Scientist: The binder covers a patch of helices and loops on an LprI family lysozyme inhibitor from Wielerella bovis.

The target sequence: MQKIPLILFCLYSSAFATGSPEWQYNPCSHLEVGFEFGQCIDKYHAQSEKKLNDTFQRMLNIIGKDDPNGQKHWWQSQKMWRNWVNYECQPNDPHHNSSYVPVMIKMCQANKMQLRERHLWHIFTLKK

The starting minibinder: MTRERRLRHQRDLIEMFGLFLLPERRRAFAREATRAFDRADARGATPAETFAIAYRLFLKYQR

Co-folded model of the target and the binder:
Amino acid sequence: MQKIPLILFCLYSSAFATGSPEWQYNPCSHLEVGFEFGQCIDKYHAQSEKKLNDTFQRMLNIIGKDDPNGQKHWWQSQKMWRNWVNYECQPNDPHHNSSYVPVMIKMCQANKMQLRERHLWHIFTLKK
Amino acid sequence: MTRERRLRHQRDLIEMFGLFLLPERRRAFAREATRAFDRADARGATPAETFAIAYRLFLKYQR
Repeated sequence: MQKIPLILFCLYSSAFATGSPEWQYNPCSHLEVGFEFGQCIDKYHAQSEKKLNDTFQRMLNIIGKDDPNGQKHWWQSQKMWRNWVNYECQPNDPHHNSSYVPVMIKMCQANKMQLRERHLWHIFTLKK
Repeated sequence: MTRERRLRHQRDLIEMFGLFLLPERRRAFAREATRAFDRADARGATPAETFAIAYRLFLKYQR
């Protein structure tokens, strides 16, 4: 089992942040901003979270129980990533009470889940 | 989509994305987005194209 994926993730995270337009794609972009858009974003978020969690679990299975340090490392990495998403996906106007705030938070989080899922998939493909 | 609904949608996009911009950048974002929406409307832009314009400008003004 390899410990190198963390280092490669840091390098790939920079490249993904600057180079990939796919994280801009929003399956709800054809809808007017409103109730239907919000429902679509809720579904997008839930599906993105499930896909990421499934891929993360597959990664842990590939690492296997015979590498507990690798298992612990990636759990800590995922927790740190989730904390970063929580901080990053916040409005810059702390006093704004718009009904758009929850929708934007979920859209921001879902987009980052898509990117993280692709990155984890790339890492564990290197281990196949 | 009527003209009134289209303009409301554009304003909603500006407000929604602006929540995640630094306050001092929101007016410039709004002005550039409005100009870009006007040009896109002249070309018959779809709602998805309008969203993509807003998102691309949002990313520009996040930096």

How do they meet?

Colleague: Binder helix 1 runs from the target's E32 and V33 across a hydrophobic surface around F37, Y100 and M104. Binder helix 3 lies against the target's W23, S29 and H30. All structures and binding verdicts here come from computation, with no experiment behind them.

Scientist: The first round changes the binder's F20. What does F20L do?

Colleague: It scores below the starting design. The phenylalanine rests against the target's Q90, P91, M104 and I105, and its backbone hydrogen-bonds to N92. With leucine, no reliable pose emerges, perhaps because it cannot fill the ring's space.

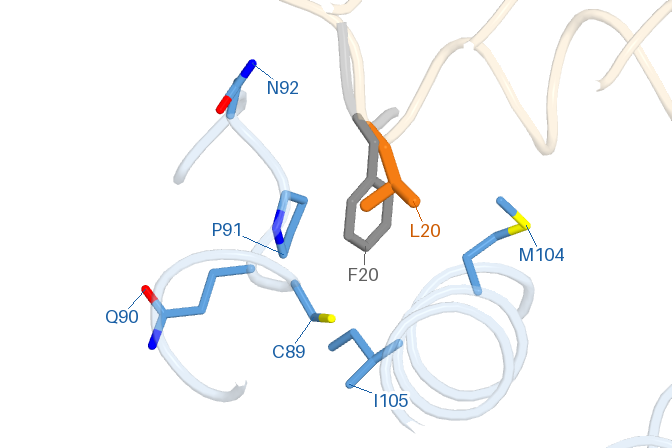
F20L by target P91, N92, M104 and I105, with the old side chain gray, the new one orange and target residues blue. Dashes in these pictures mark polar contacts in a single prediction; the discussion ignores those that don't recur across predictions.

Scientist: What about H9N, in helix 1?

Colleague: That is predicted to boost binding, and it becomes the current lead. Asparagine keeps histidine's contact with the target's E32 and adds a hydrogen bond to the V33 backbone, which its compact amide seems well placed to reach.

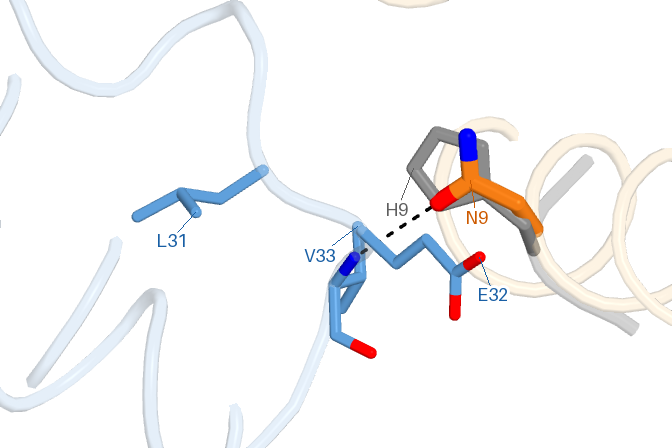
H9N beside target L31, E32 and V33.

Scientist: And E15N+M16F+F17W?

Colleague: The trio scores far below the current lead. Originally E15 touches the target's Y100, M16 nestles among V33, F37, Y100 and M104, and F17 meets M104 and M107. The mutant cannot be placed with confidence. Larger rings may crowd this surface, but no single mutation can be blamed.

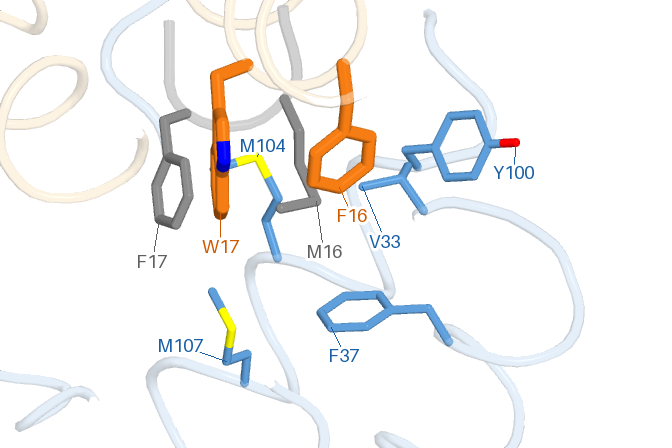
M16F and F17W with target V33, F37, Y100, M104 and M107.

Scientist: How does N9T fare?

Colleague: It is far inferior by the score, with no dependable pose. Threonine is polar too, but being shorter and branched near the backbone, it probably cannot reproduce asparagine's bond to the target's V33.

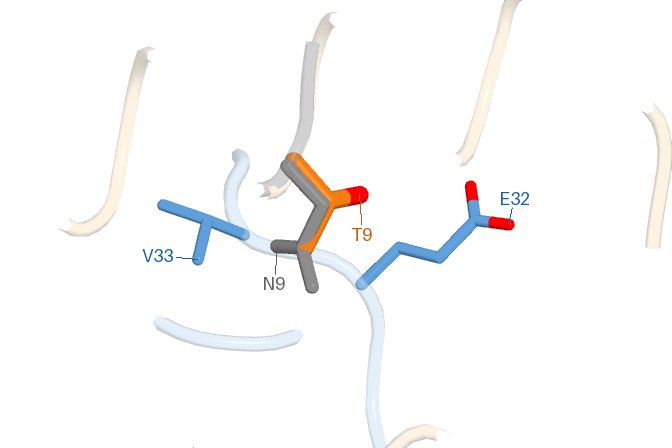
N9T near target E32 and V33.

Scientist: Next is R5Y, earlier in that helix.

Colleague: The mutation is predicted to diminish binding. Arginine forms a salt bridge with the target's E32, whereas tyrosine only grazes it. Losing the charge pair is the likely cost.

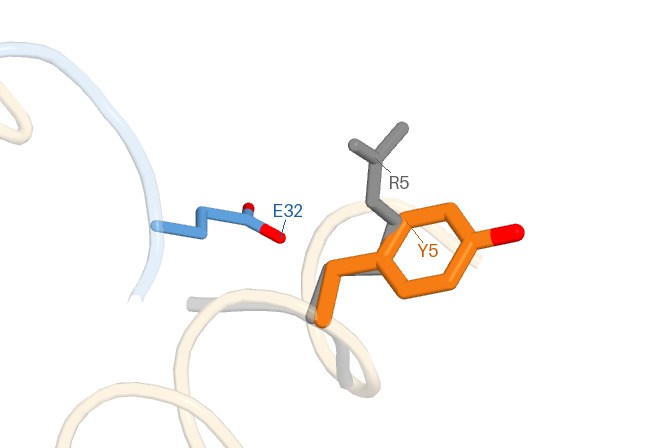
R5Y next to target E32.

Scientist: Over in helix 3, what does P47F do?

Colleague: It scores far below the current lead. Proline touches the target's H30, and phenylalanine touches both H30 and E32. The contacts alone don't explain the drop, though the ring may be too bulky here.

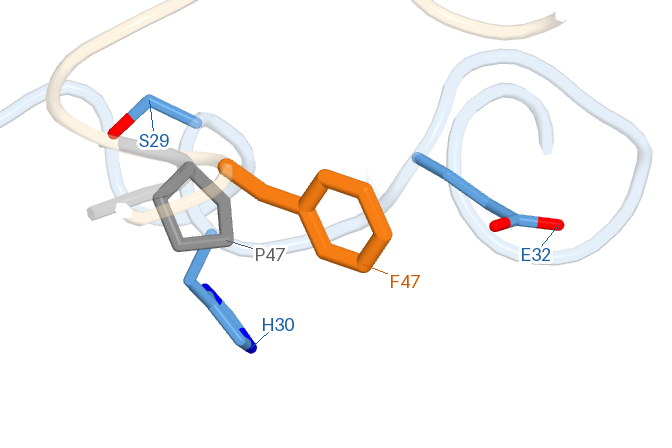
P47F with target S29, H30 and E32.

Scientist: And M1F+N9V+F20M together?

Colleague: By the score, that design is far inferior. The mutations replace M1, which leans on the target's E32, N9 with its bond to V33, and the F20 ring beside P91 and M104. The resulting pose is too uncertain to read, and their effects cannot be separated.

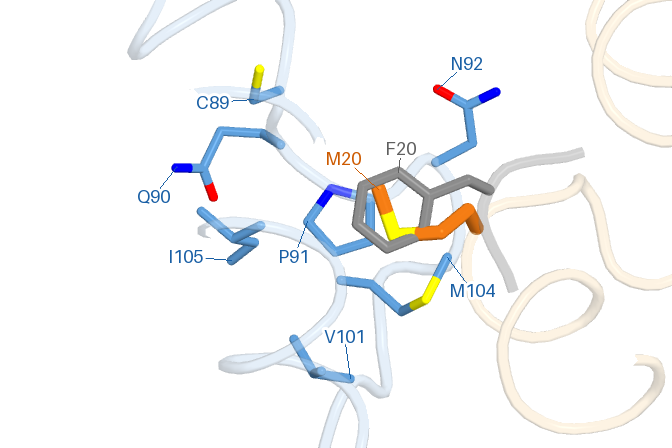
F20M amid target C89, P91, N92, M104 and I105.

Scientist: What happens with N9L?

Colleague: Predicted binding is greatly diminished, and no trustworthy pose remains. Leucine is about asparagine's size, but its side chain cannot hydrogen-bond to the target's V33 backbone. This spot appears to favor a polar group with enough reach.

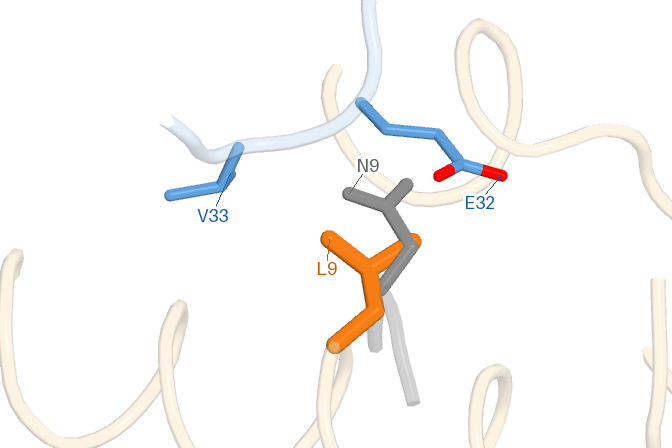
N9L alongside target E32 and V33.

Scientist: The next round is L21H+L22F+A52G.

Colleague: It scores below the current lead. Both loop leucines only brush the target's N92. Now H21 meets D93, F22 finds no steady partner, and G52 almost lets go of W23, which alanine touched. The binder's F58 gains contact with M104, but L19 loses its backbone bond to N92, and F20 loses C89 and Q90. Those losses may outweigh the gains.

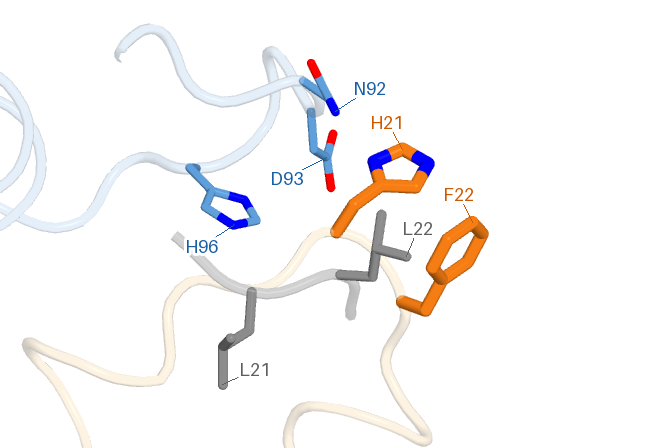
L21H and L22F near target N92, D93 and H96, with the old binder laid onto the new pose.

Scientist: How about F51W?

Colleague: Tryptophan is inferior by the score. Like phenylalanine, it contacts the target's S29 and M107, but it trades F37 for N26. The binder's F17 also loses M107, and Y55 loses its hydrogen bond to N111, suggesting that the larger ring unsettles its neighbors.

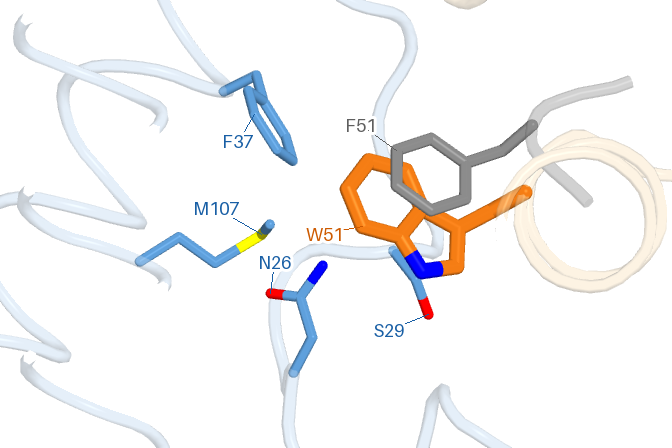
F51W among target N26, S29, F37 and M107.

Scientist: What does F20Y give?

Colleague: It is predicted to diminish binding. Tyrosine gains a hydrogen bond to the target's C89 backbone but loses I105. Elsewhere, the binder's E15 gains a bond to S98, while P47 leaves H30 and Y55 loses its bond to N111. Accommodating the hydroxyl may shift the whole binder.

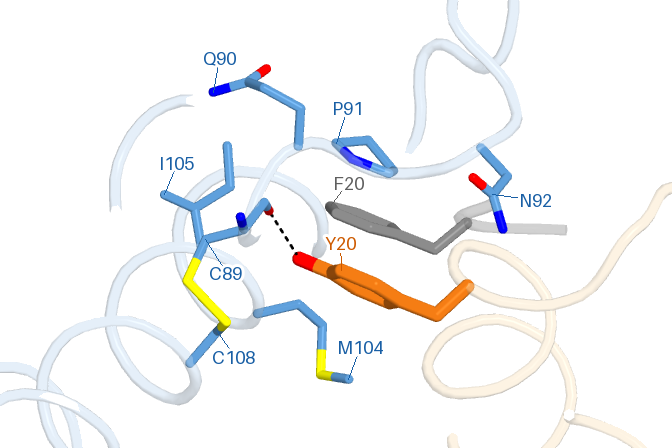
F20Y with target C89, P91, N92, M104 and I105.

Scientist: And P47V?

Colleague: Valine scores above the current lead and is carried forward. It keeps proline's contact with the target's H30 and adds L31 and E32. A small branched side chain plausibly fills this spot without the crowding a phenyl ring might cause.

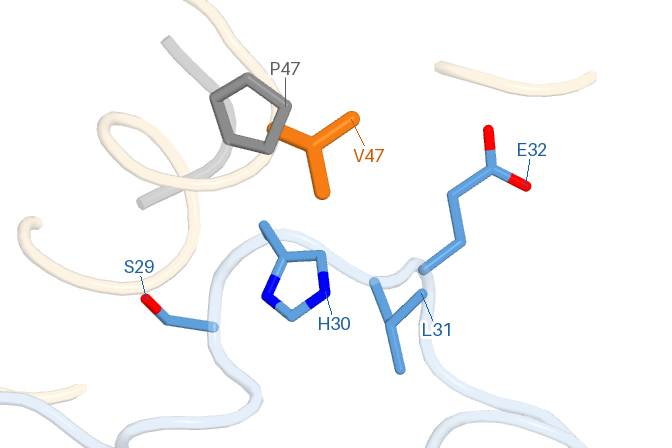
P47V beside target H30, L31 and E32.

Scientist: What comes of L19M+F20M+Y55F?

Colleague: The combination is inferior by the score. M19 keeps leucine's packing but lacks its backbone bond to the target's N92. M20 bonds to N92 and still touches P91 and M104, yet gives up C89, Q90 and I105. F55 retains W23 but loses Q24 and, having no hydroxyl, the bond to N111. Any of these could contribute.

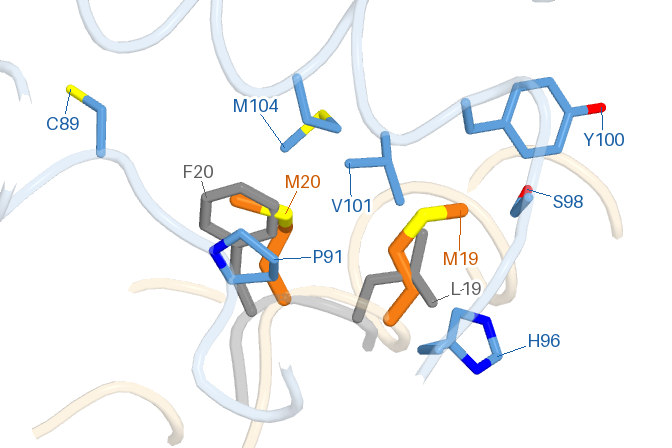
F20M and L19M near target P91, H96, Y100 and M104.

Scientist: Then D12N+L19A+L22Y?

Colleague: This set is predicted to boost binding and becomes the current lead. N12 stays on the target's V33 but drops aspartate's bond to Y100. A19 only skims the H96, S98, Y100 and V101 surface that leucine covered, while Y22 settles against N92. The backbone bond to N92 passes from binder position 19 to F20, P23 reaches the target's D93, and R26 bonds to H96. The loop may seat better, though no mutation earns individual credit.

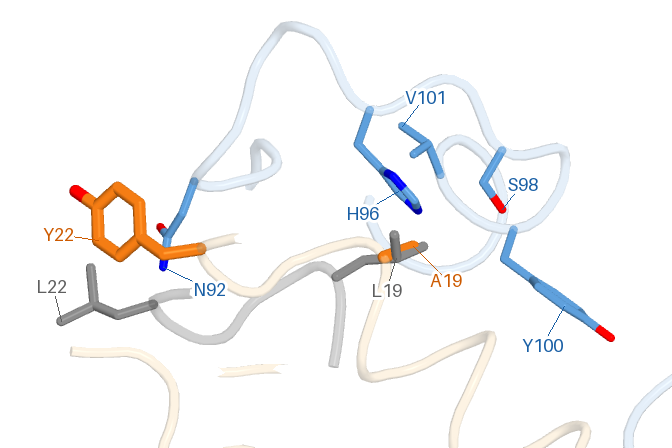
L19A and L22Y by target N92, H96, S98, Y100 and V101.

Scientist: Where does L13R land?

Colleague: It scores about level with the current lead, which stays. Arginine touches the target's V33 as leucine does, presumably through its hydrocarbon stem. Changes elsewhere seem to cancel: the binder's Y55 gains a bond to E22, for instance, while R26 loses a salt bridge with D93.

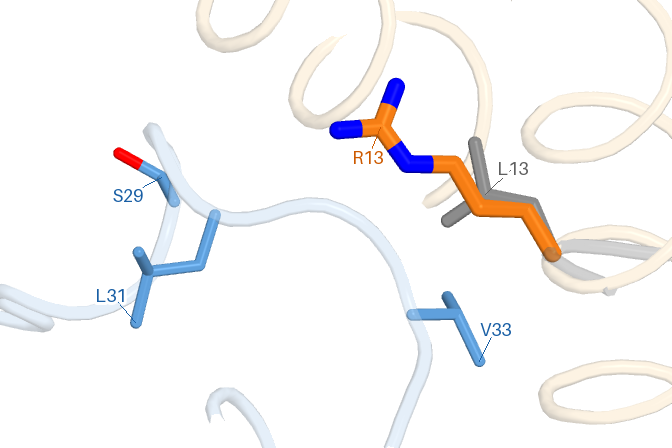
L13R near target S29, L31 and V33.

Scientist: What about A48Y?

Colleague: Tyrosine is superior by the score, so this is now the current lead. Alanine scarcely reaches the target's S29 and H30. Tyrosine lies against both and against W23, to which it also hydrogen-bonds. Filling that space apparently outweighs losing an F20 backbone bond to N92 and the binder R26 salt bridge with D93.

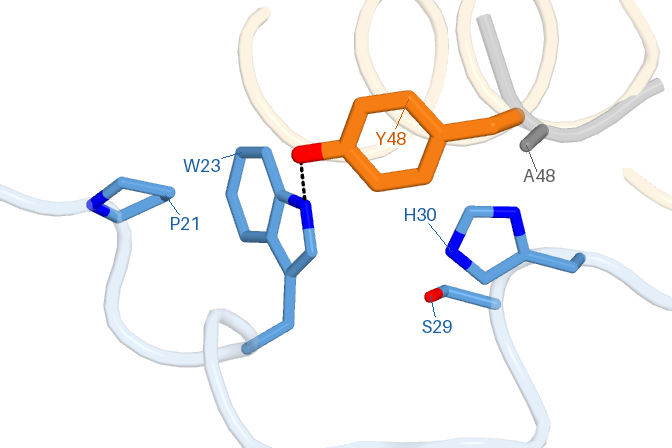
A48Y with target P21, W23, S29 and H30.

Scientist: And L21Y?

Colleague: It scores below the current lead. Leucine hardly touches the target's N92, and tyrosine only brushes N92 and D93. The binder's A19, F20 and Y22 all gain contacts, so the interface offers no clear explanation.

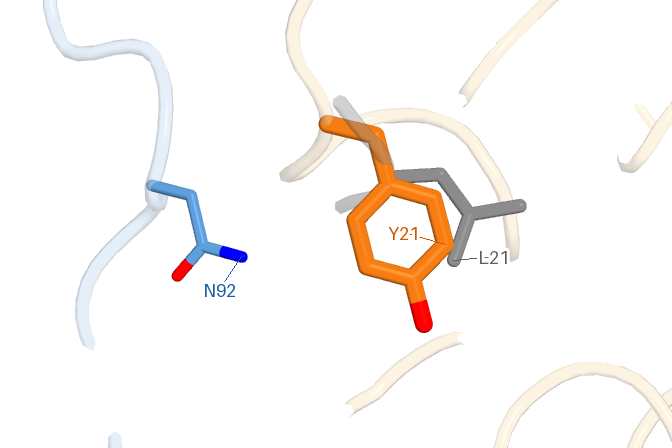
L21Y beside target N92.

Scientist: Which design comes out best overall?

Colleague: The one carrying H9N+D12N+L19A+L22Y+P47V+A48Y. It scores far above the start, and its predicted interface is confident.

Its sequence: MTRERRLRNQRNLIEMFGAFLYPERRRAFAREATRAFDRADARGATVYETFAIAYRLFLKYQR

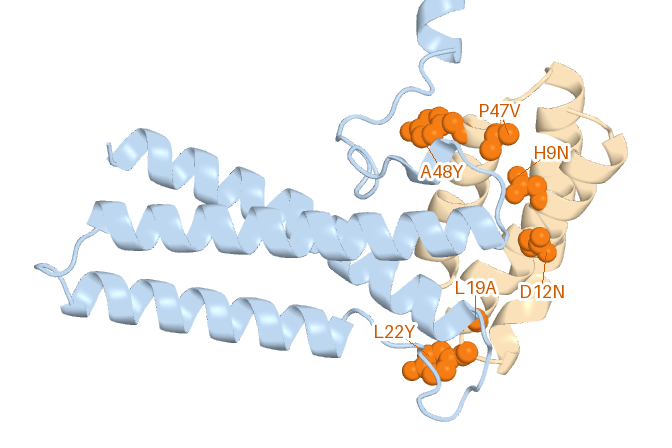
The final complex, with the target pale blue, the binder pale orange and side chains that differ from the start as orange spheres.

Scientist: So what does this target want from a binder?

Colleague: The predictions favor a hydrophobic center with well-placed polar groups around it. The binder's M16, F17 and F51 cover the target's F37, M104 and M107, while F20 fits between P91, M104 and I105. At the target's E32 and V33, they favor a positive charge at binder position 5 and asparagine at 9, where it bonds to the backbone.

In helix 3, a small branched residue suits position 47, and tyrosine at 48 reaches the target's W23. Y55 also meets W23 and bonds to E22 and N111, though it is never changed alone. N12, A19 and Y22 are supported only as a group, and position 13 tolerates arginine.

The predictions argue against tyrosine at 5 or 21, threonine or leucine at 9, leucine or tyrosine at 20, phenylalanine at 47 and tryptophan at 51. Extra bulk seems to pay where a small side chain leaves room, as at 48, and to cost where the fit is already close.